An antibody Fv against a DUF732 domain-containing protein from Mycolicibacterium anyangense

The target is the DUF732 domain-containing protein from Mycolicibacterium anyangense, possibly one domain of a longer chain.

Target sequence: MAVGLMLGFRAAPAEAVEAWECDIMMPAADRIETALNMVSPNGTPFYVAGQLRNALSPLYGLTAPTSVDLRIRSVLVAADIDNSDPYRPASPEQLATDLATARQDLAAVRADCAP

Starting antibody, heavy chain (HC) and light chain (LC), each numbered straight through from its first residue: VH: QVQLVQSGAEVKKPGSSVKVSCKASGYTYKYYEIHWVRQAPGQGLEWIGYIVINLGFAEYNQKFKDKATITADESTNTAYMELSSLRSEDTAVYYCARWPGLNDYWGQGTLVTVSS VL: DIQMTQSPSTLSASVGDRVTITCSASSSVGFIHWYQQKPGKAPKLLIYTTSRLQSGVPARFSGSGSGTEFTLTISSLQPDDFATYYCHQFVGPTSTFGQGTKVEVK

Here is the predicted structure of the unmutated complex.
């Protein structure tokens, strides 16, 4: 109640995430989590980036804010693993930050789609 | 009401470059994702890539990775696409579009004509 | 890359006809989108996630399919429906469109 009142009355979409979006988001979140668990501070095999990109691919084109958040951070984690973005060089610190954020975004997706 | 307004038509010679702009206005969520699509005369739609304006992060269709450079200016909420080493095959209408999936927001298109 | 092939490339029809356009993917996709485009205009999203109508799209439009085979149907063609239709998949990072189906006056 207090959070809702302080936030206004959110201008955002008054609507809950629709069931059809959750039917796509939840299996993708499960596969993304599996791939994120393969990330290691002692060196992550490059094939993990490919697995993460495959796992997140169903989220393209979805509009739910939590699905967009999860997709974008998962793509950044994949780029950190294989150093594929020439404008954002990978570093252990960047990977750690992006990984932590991706895990928060996973939790947010699961909360939005909880029964 | 989201609006995407693109820069005007360009006529270019082969070998030159062009930079097309796409200014977005209206409601913006945390990430403002802008896609670029082209359509050559009499041809279908071809996806080029996208950028997240506030991160500067872009991904490309591999076909266009050496042709297009997508950038953004967060302060003006504007995406740019630069095409290099232009050839006659690059003659097309270039669209920007705001796509988180269900987006019906497209720019008006920018005609780039490459001729000697 | 996943190729999207539409059939037919051109379709001649009359007002009132039932129109069916198919889209085949070179490998399985979870869902597709359909766009309508008129000459000189940007594409317009018509159907998203295979079967869901975008806001403001008339109920005569419907979509169906799964895996590699998808269909757009116009139950009773209206004058406003003469246009080119594109299917679209976005199994990232590469998005691809079908080559288009032009629906024109018979």

Every structure and every effect on binding described here is computed, and none has been measured in a laboratory.

What happens if LC Phe31, in the first light-chain loop, becomes lysine (LC Phe31→Lys)? In the starting antibody, which is the first baseline, the aromatic ring of Phe31 rests against target Ile24.

Prediction: the variant comes out behind, and the baseline stays as it is. Lys31 leaves Ile24, makes a hydrogen bond to the backbone of target Tyr60 and lies against target Gly61. A likely reason is that the new positive charge finds no acidic partner among these contacts.

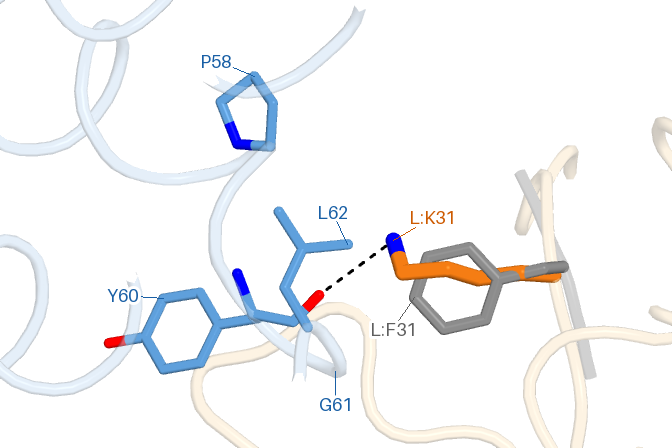
LC Phe31→Lys, with the old side chain in gray, the new one in orange, and target Pro58, Tyr60, Gly61 and Leu62 in blue. Only one of the repeated predictions is pictured each time, with dashes for its possible hydrogen bonds; a bond that most other predictions lack is treated as absent in the text.

What does a larger, aromatic side chain do at HC Leu102, in the third heavy-chain loop (HC Leu102→Phe)? The leucine only grazes target Thr63.

Prediction: the mutation is harmless, leaving the variant about level with the baseline, which is kept. Phe102 holds no lasting contact with the target. Elsewhere, LC Phe31 reaches target Gly61 and Leu62, and LC Arg52 forms a salt bridge with target Glu18, yet these additions bring no clear predicted gain. The side chain at 102 probably matters little because it sits at the margin of the interface.

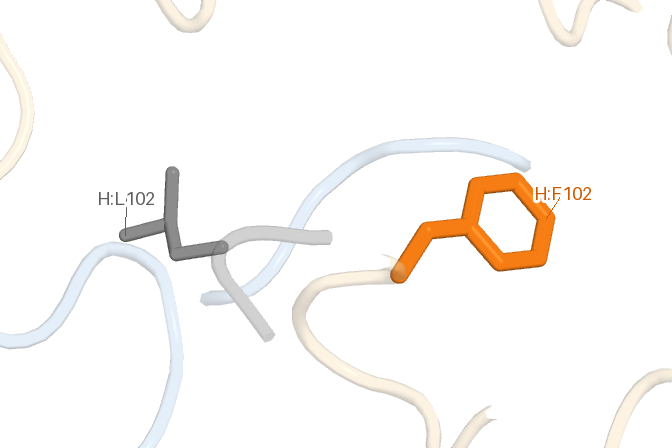
HC Leu102→Phe, with no target residue close enough to be drawn.

Can HC Tyr50, in the second heavy-chain loop, do without its hydroxyl group (HC Tyr50→Phe)? The tyrosine makes light contact with target Tyr60, Arg71 and Val75.

Prediction: the mutation is expected to hurt badly, so the baseline does not change. The model finds no placement of this variant on the target that can be trusted, so there are no new contacts to compare. Since the ring is kept and only the hydroxyl goes, that polar group is the likely cause, although the baseline contacts show no hydrogen bond from it.

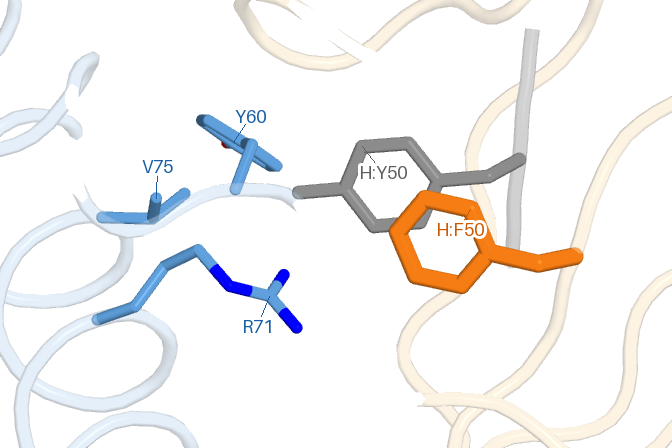
HC Tyr50→Phe, shown with target Tyr60, Arg71 and Val75.

How much depends on the negative charge of HC Glu33, in the first heavy-chain loop (HC Glu33→Gln)? Glu33 forms a salt bridge with target Arg71, and glutamine has nearly the same size and shape but no charge.

Prediction: a large loss, and Glu33 stays in the baseline. Again the model cannot settle the antibody on the target with any confidence. With size almost unchanged, the missing charge opposite Arg71 is the most likely explanation.

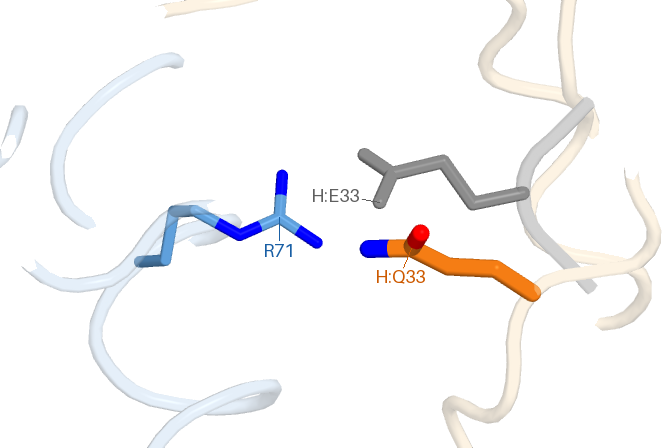
HC Glu33→Gln, shown with target Arg71.

Does LC Phe90, in the third light-chain loop, need to be aromatic (LC Phe90→Ile)? Its ring lies against target Tyr60, and isoleucine would offer a branched, greasy side chain instead.

Prediction: about even with the baseline, which is retained. Ile90 keeps the contact with Tyr60 and adds one with target Gly61. LC Arg52 also gains a salt bridge with target Glu18, and LC Pro93 touches Tyr60. Isoleucine is probably tolerated because it is still bulky and nonpolar enough to cover part of Tyr60.

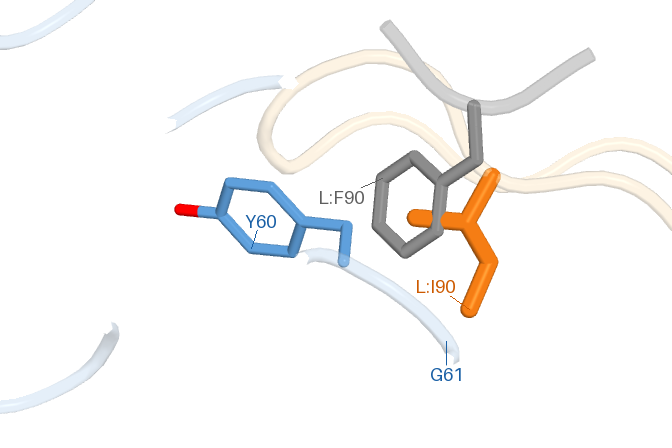
LC Phe90→Ile, shown with target Tyr60 and Gly61.

What if the side chain at the same position is smaller still (LC Phe90→Val)? The starting point is again Phe90 against target Tyr60, and valine is one carbon shorter than isoleucine.

Prediction: the variant comes out behind, and Phe90 remains. Val90 touches the same two target residues as isoleucine did, Tyr60 and Gly61, so the list of contacts does not separate the two. The smaller nonpolar surface of valine may be the difference.

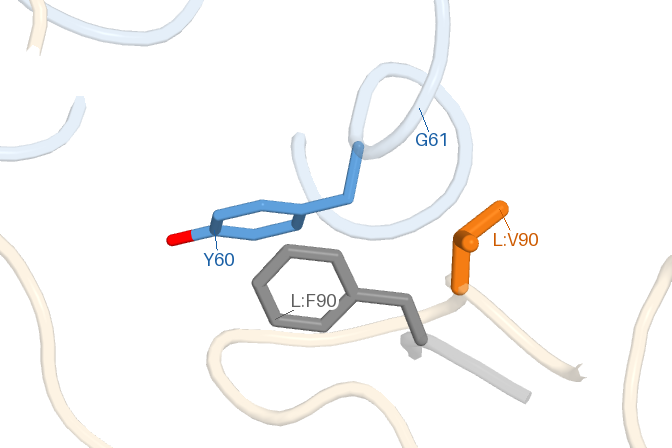
LC Phe90→Val, shown with target Tyr60 and Gly61.

Does a negative charge change anything at HC Leu102 (HC Leu102→Glu)? As before, the leucine makes only slight contact with target Thr63.

Prediction: no real change, and the baseline stands. Glu102 has no lasting contact with the target. Like phenylalanine before it, glutamate seems to be tolerated because this side chain does little at the interface.

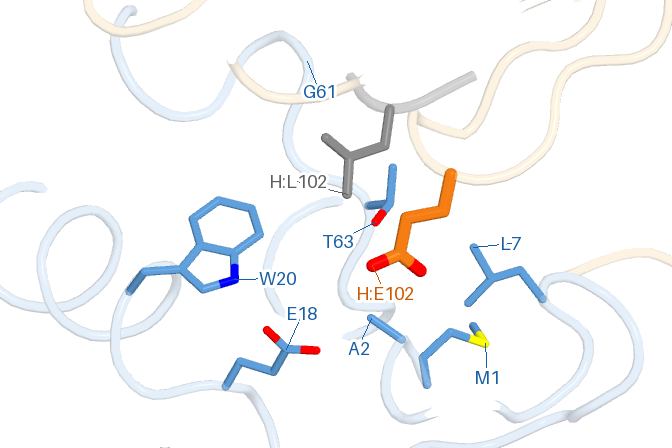
HC Leu102→Glu, shown with target Met1, Ala2, Leu7, Glu18, Trp20, Gly61 and Thr63.

Is the proline at HC Pro100, in the third heavy-chain loop, replaceable by a small, plain side chain (HC Pro100→Ala)? Pro100 brushes target Gly61, Leu62 and Thr63.

Prediction: the mutation is harmful, by a wide margin, and is not kept. Ala100 sits against Thr63, while HC Phe57, in a different loop, loses its contact with target Asp85. These small shifts do not fully account for so large a loss. Alanine lacks proline's rigid ring, so a more flexible loop is one possible reason.

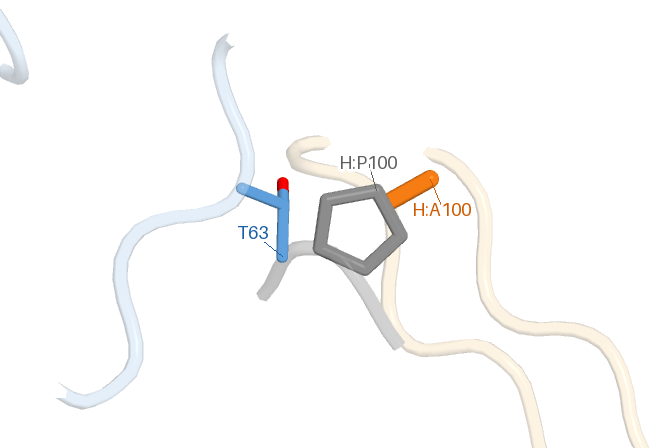
HC Pro100→Ala, shown with target Thr63.

Could an aromatic side chain replace the charged one at HC Lys30, in the first heavy-chain loop (HC Lys30→Tyr)? Lys30 lies against target Asp69 and forms a salt bridge with it.

Prediction: the variant falls far behind, and Lys30 stays. No reliable placement on the target emerges. Tyrosine has no positive charge to offer Asp69, and that is the likeliest source of the loss.

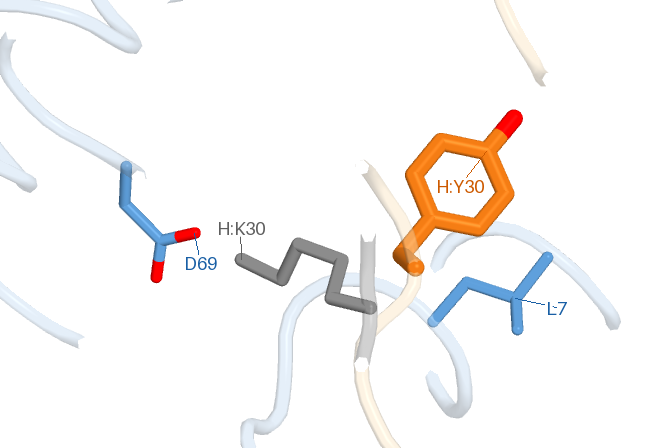
HC Lys30→Tyr, shown with target Leu7 and Asp69.

What does adding a hydroxyl to the ring at LC Phe90 do (LC Phe90→Tyr)? The phenylalanine rests on target Tyr60, and tyrosine would keep the aromatic ring.

Prediction: a large loss, with the baseline unchanged. The model gives no dependable placement for this variant. Isoleucine and valine at this position both kept their hold on Tyr60, so the added polar group, or the room it needs, is probably what does not suit the site.

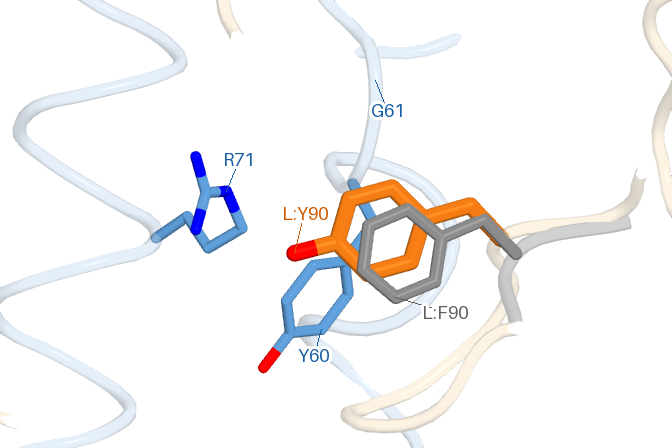
LC Phe90→Tyr, shown with target Tyr60, Gly61 and Arg71.

What if LC Phe31 gives way to a small, polar, uncharged residue (LC Phe31→Asn)? In the baseline, Phe31 still covers target Ile24.

Prediction: the variant comes out far ahead and becomes the new baseline, so Asn31 is carried forward. Asn31 itself only skims target Pro58. Around it, HC Glu59 exchanges its hydrogen bond to target Tyr60 for a salt bridge with target Arg53, LC Val91 meets target Ser57 and LC Pro93 meets Arg53, while LC Thr49 leaves target Trp20. The smaller side chain may let the neighboring residues settle closer. Unlike lysine, it brings no charge in need of a partner.

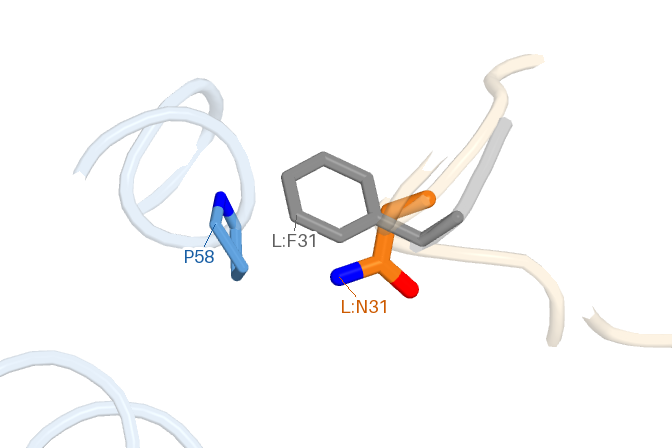
LC Phe31→Asn, shown with target Pro58.

With Asn31 in place, can LC Arg52, in the second light-chain loop, become a greasy residue (LC Arg52→Leu)? Arg52 lies against target Trp20.

Prediction: the mutation is expected to hurt a great deal, and Arg52 is kept. Leu52 still touches Trp20, so losing that contact cannot be the explanation. The loss of arginine's length and positive charge is a plausible one.

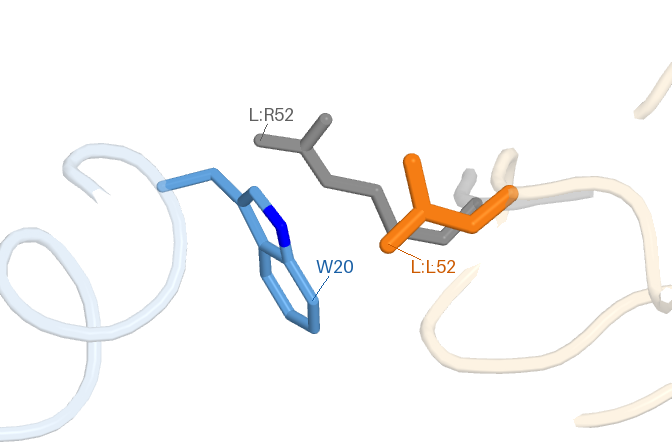
LC Arg52→Leu, shown with target Trp20.

Does valine at LC Phe90 fare differently now that the baseline carries Asn31 (LC Phe90→Val)? The phenylalanine is still in contact with target Tyr60.

Prediction: the variant is far behind, a heavier loss than the same mutation brought in the starting antibody. Phe90 stays. Val90 keeps its contact with Tyr60, so the contacts alone do not show why the cost is greater. The smaller nonpolar surface remains the simplest explanation.

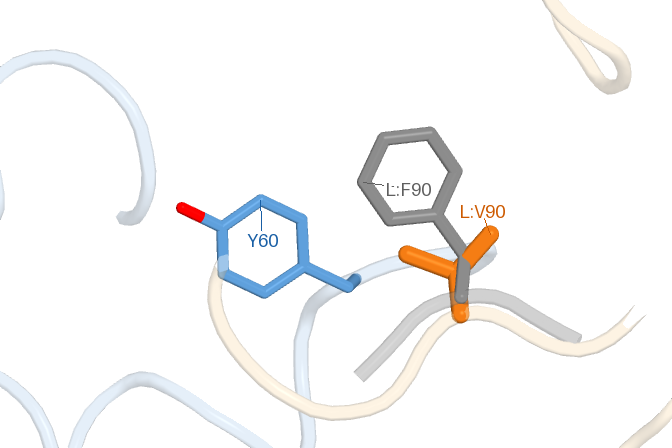
LC Phe90→Val in the baseline with Asn31, shown with target Tyr60.

What follows if HC Trp99, in the third heavy-chain loop, becomes proline (HC Trp99→Pro)? The broad tryptophan ring lies against target Tyr60, and the mutation would place two prolines side by side.

Prediction: the variant comes out ahead, a clear gain, and Pro99 joins Asn31 in the baseline. Pro99 keeps the contact with Tyr60, and its neighbor HC Pro100 now reaches Tyr60 as well. The smaller side chain may leave room for both prolines against the one tyrosine.

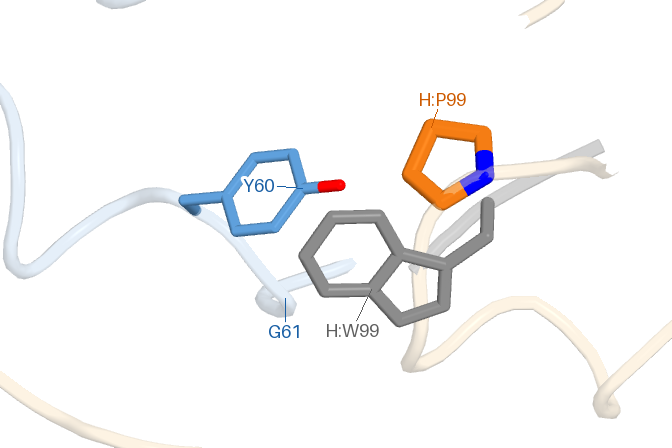
HC Trp99→Pro, shown with target Tyr60 and Gly61.

Next to Pro99, can HC Pro100 be reduced to glycine (HC Pro100→Gly)? Pro100 now rests on target Tyr60.

Prediction: a large loss, and Pro100 is retained. Gly100 merely grazes target Thr63, and HC Pro99 loses Tyr60 too. LC Asn31 gives up its hydrogen bond to the backbone of target Pro58, and LC Thr49 moves from target Gly61 to Trp20. HC Asn103 gains Thr63. As with alanine, losing proline's stiffness is a likely factor, and glycine also has no side chain to cover Tyr60.

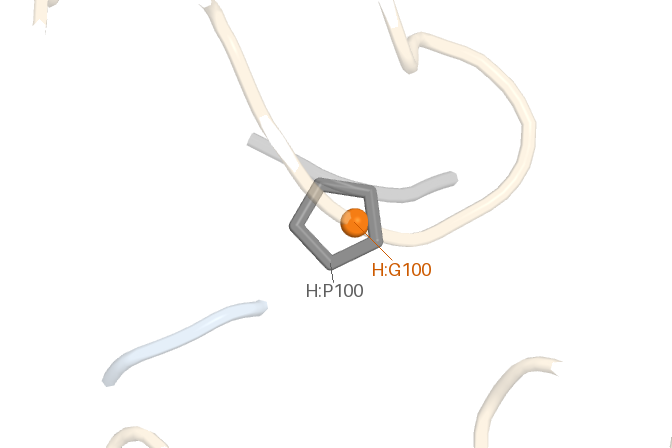
HC Pro100→Gly, with no target residue close enough to be drawn.

Would a polar side chain suit LC Val91, in the third light-chain loop (LC Val91→Asn)? The valine sits against target Asn54 and Ser57.

Prediction: the mutation is harmful, again by a wide margin, and the baseline keeps Val91. Asn91 has only slight contact with Ser57 and Tyr60, and the whole antibody shifts on the target. HC Tyr29 loses target Val68 and its hydrogen bond to Asp69, and HC His35 loses Tyr60. In exchange, LC Thr49 reaches Trp20, while LC Phe90 touches Arg71 and makes a backbone-to-backbone hydrogen bond with Gly61. Asparagine is about as small as valine but polar, so the loss of a nonpolar surface is the likely trigger.

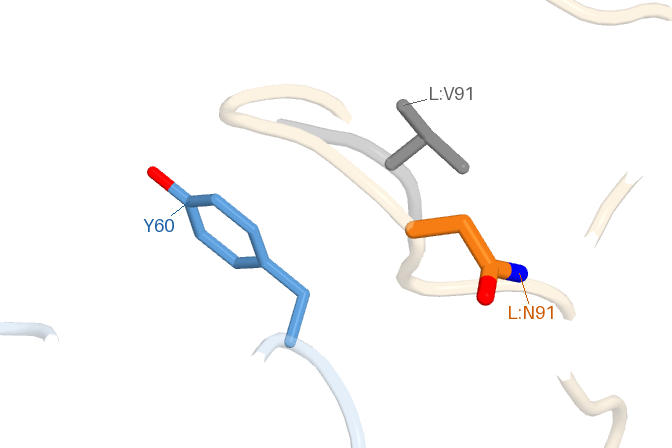
LC Val91→Asn, shown with target Tyr60.

The overall best design therefore carries two mutations, LC Phe31→Asn and HC Trp99→Pro, and is predicted to bind far better than the starting antibody.

Final antibody, heavy and light chains: VH: QVQLVQSGAEVKKPGSSVKVSCKASGYTYKYYEIHWVRQAPGQGLEWIGYIVINLGFAEYNQKFKDKATITADESTNTAYMELSSLRSEDTAVYYCARPPGLNDYWGQGTLVTVSS VL: DIQMTQSPSTLSASVGDRVTITCSASSSVGNIHWYQQKPGKAPKLLIYTTSRLQSGVPARFSGSGSGTEFTLTISSLQPDDFATYYCHQFVGPTSTFGQGTKVEVK

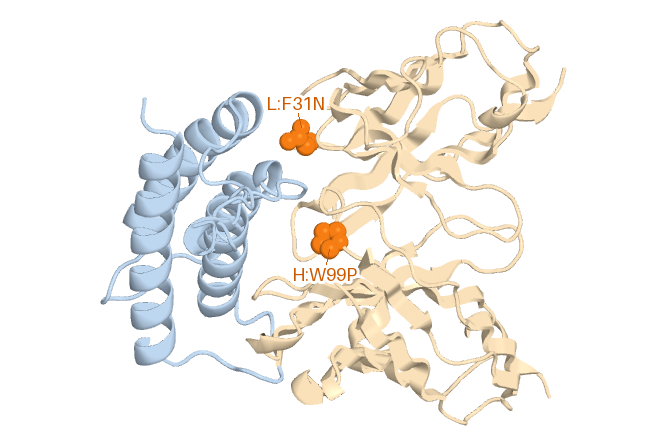
The whole final complex, with the target in pale blue, the antibody in pale orange, and the side chains that differ from the start as orange spheres.

What does this target want from a binder? The predictions favor matching its charges first. A positive side chain at HC 30 faces target Asp69, and a negative one at HC 33 faces target Arg71; removing either charge is predicted to be very costly. HC Glu59 pairs with target Arg53 in the final model, though no mutation tests it. LC 52 favors arginine over leucine beside target Trp20.

Target Tyr60 is the shared center of the interface, touched by both chains. The predictions favor prolines at HC 99 and HC 100 against it, and neither alanine nor glycine replaces Pro100. LC 90 favors a bulky, wholly nonpolar side chain: phenylalanine is the safe choice, isoleucine looked equal in the starting antibody but is untested in the final one, and valine and tyrosine both lose. HC Tyr50 should keep its hydroxyl, even if the contacts do not show why.

At LC 31, small, polar and uncharged is favored over either a large ring or a positive charge, while LC 91 favors nonpolar valine over asparagine. HC 102 looks permissive, at least in the starting antibody. The things to avoid are stripping charge from the paired positions, loosening the proline pair, and putting polar groups at LC 90 or LC 91.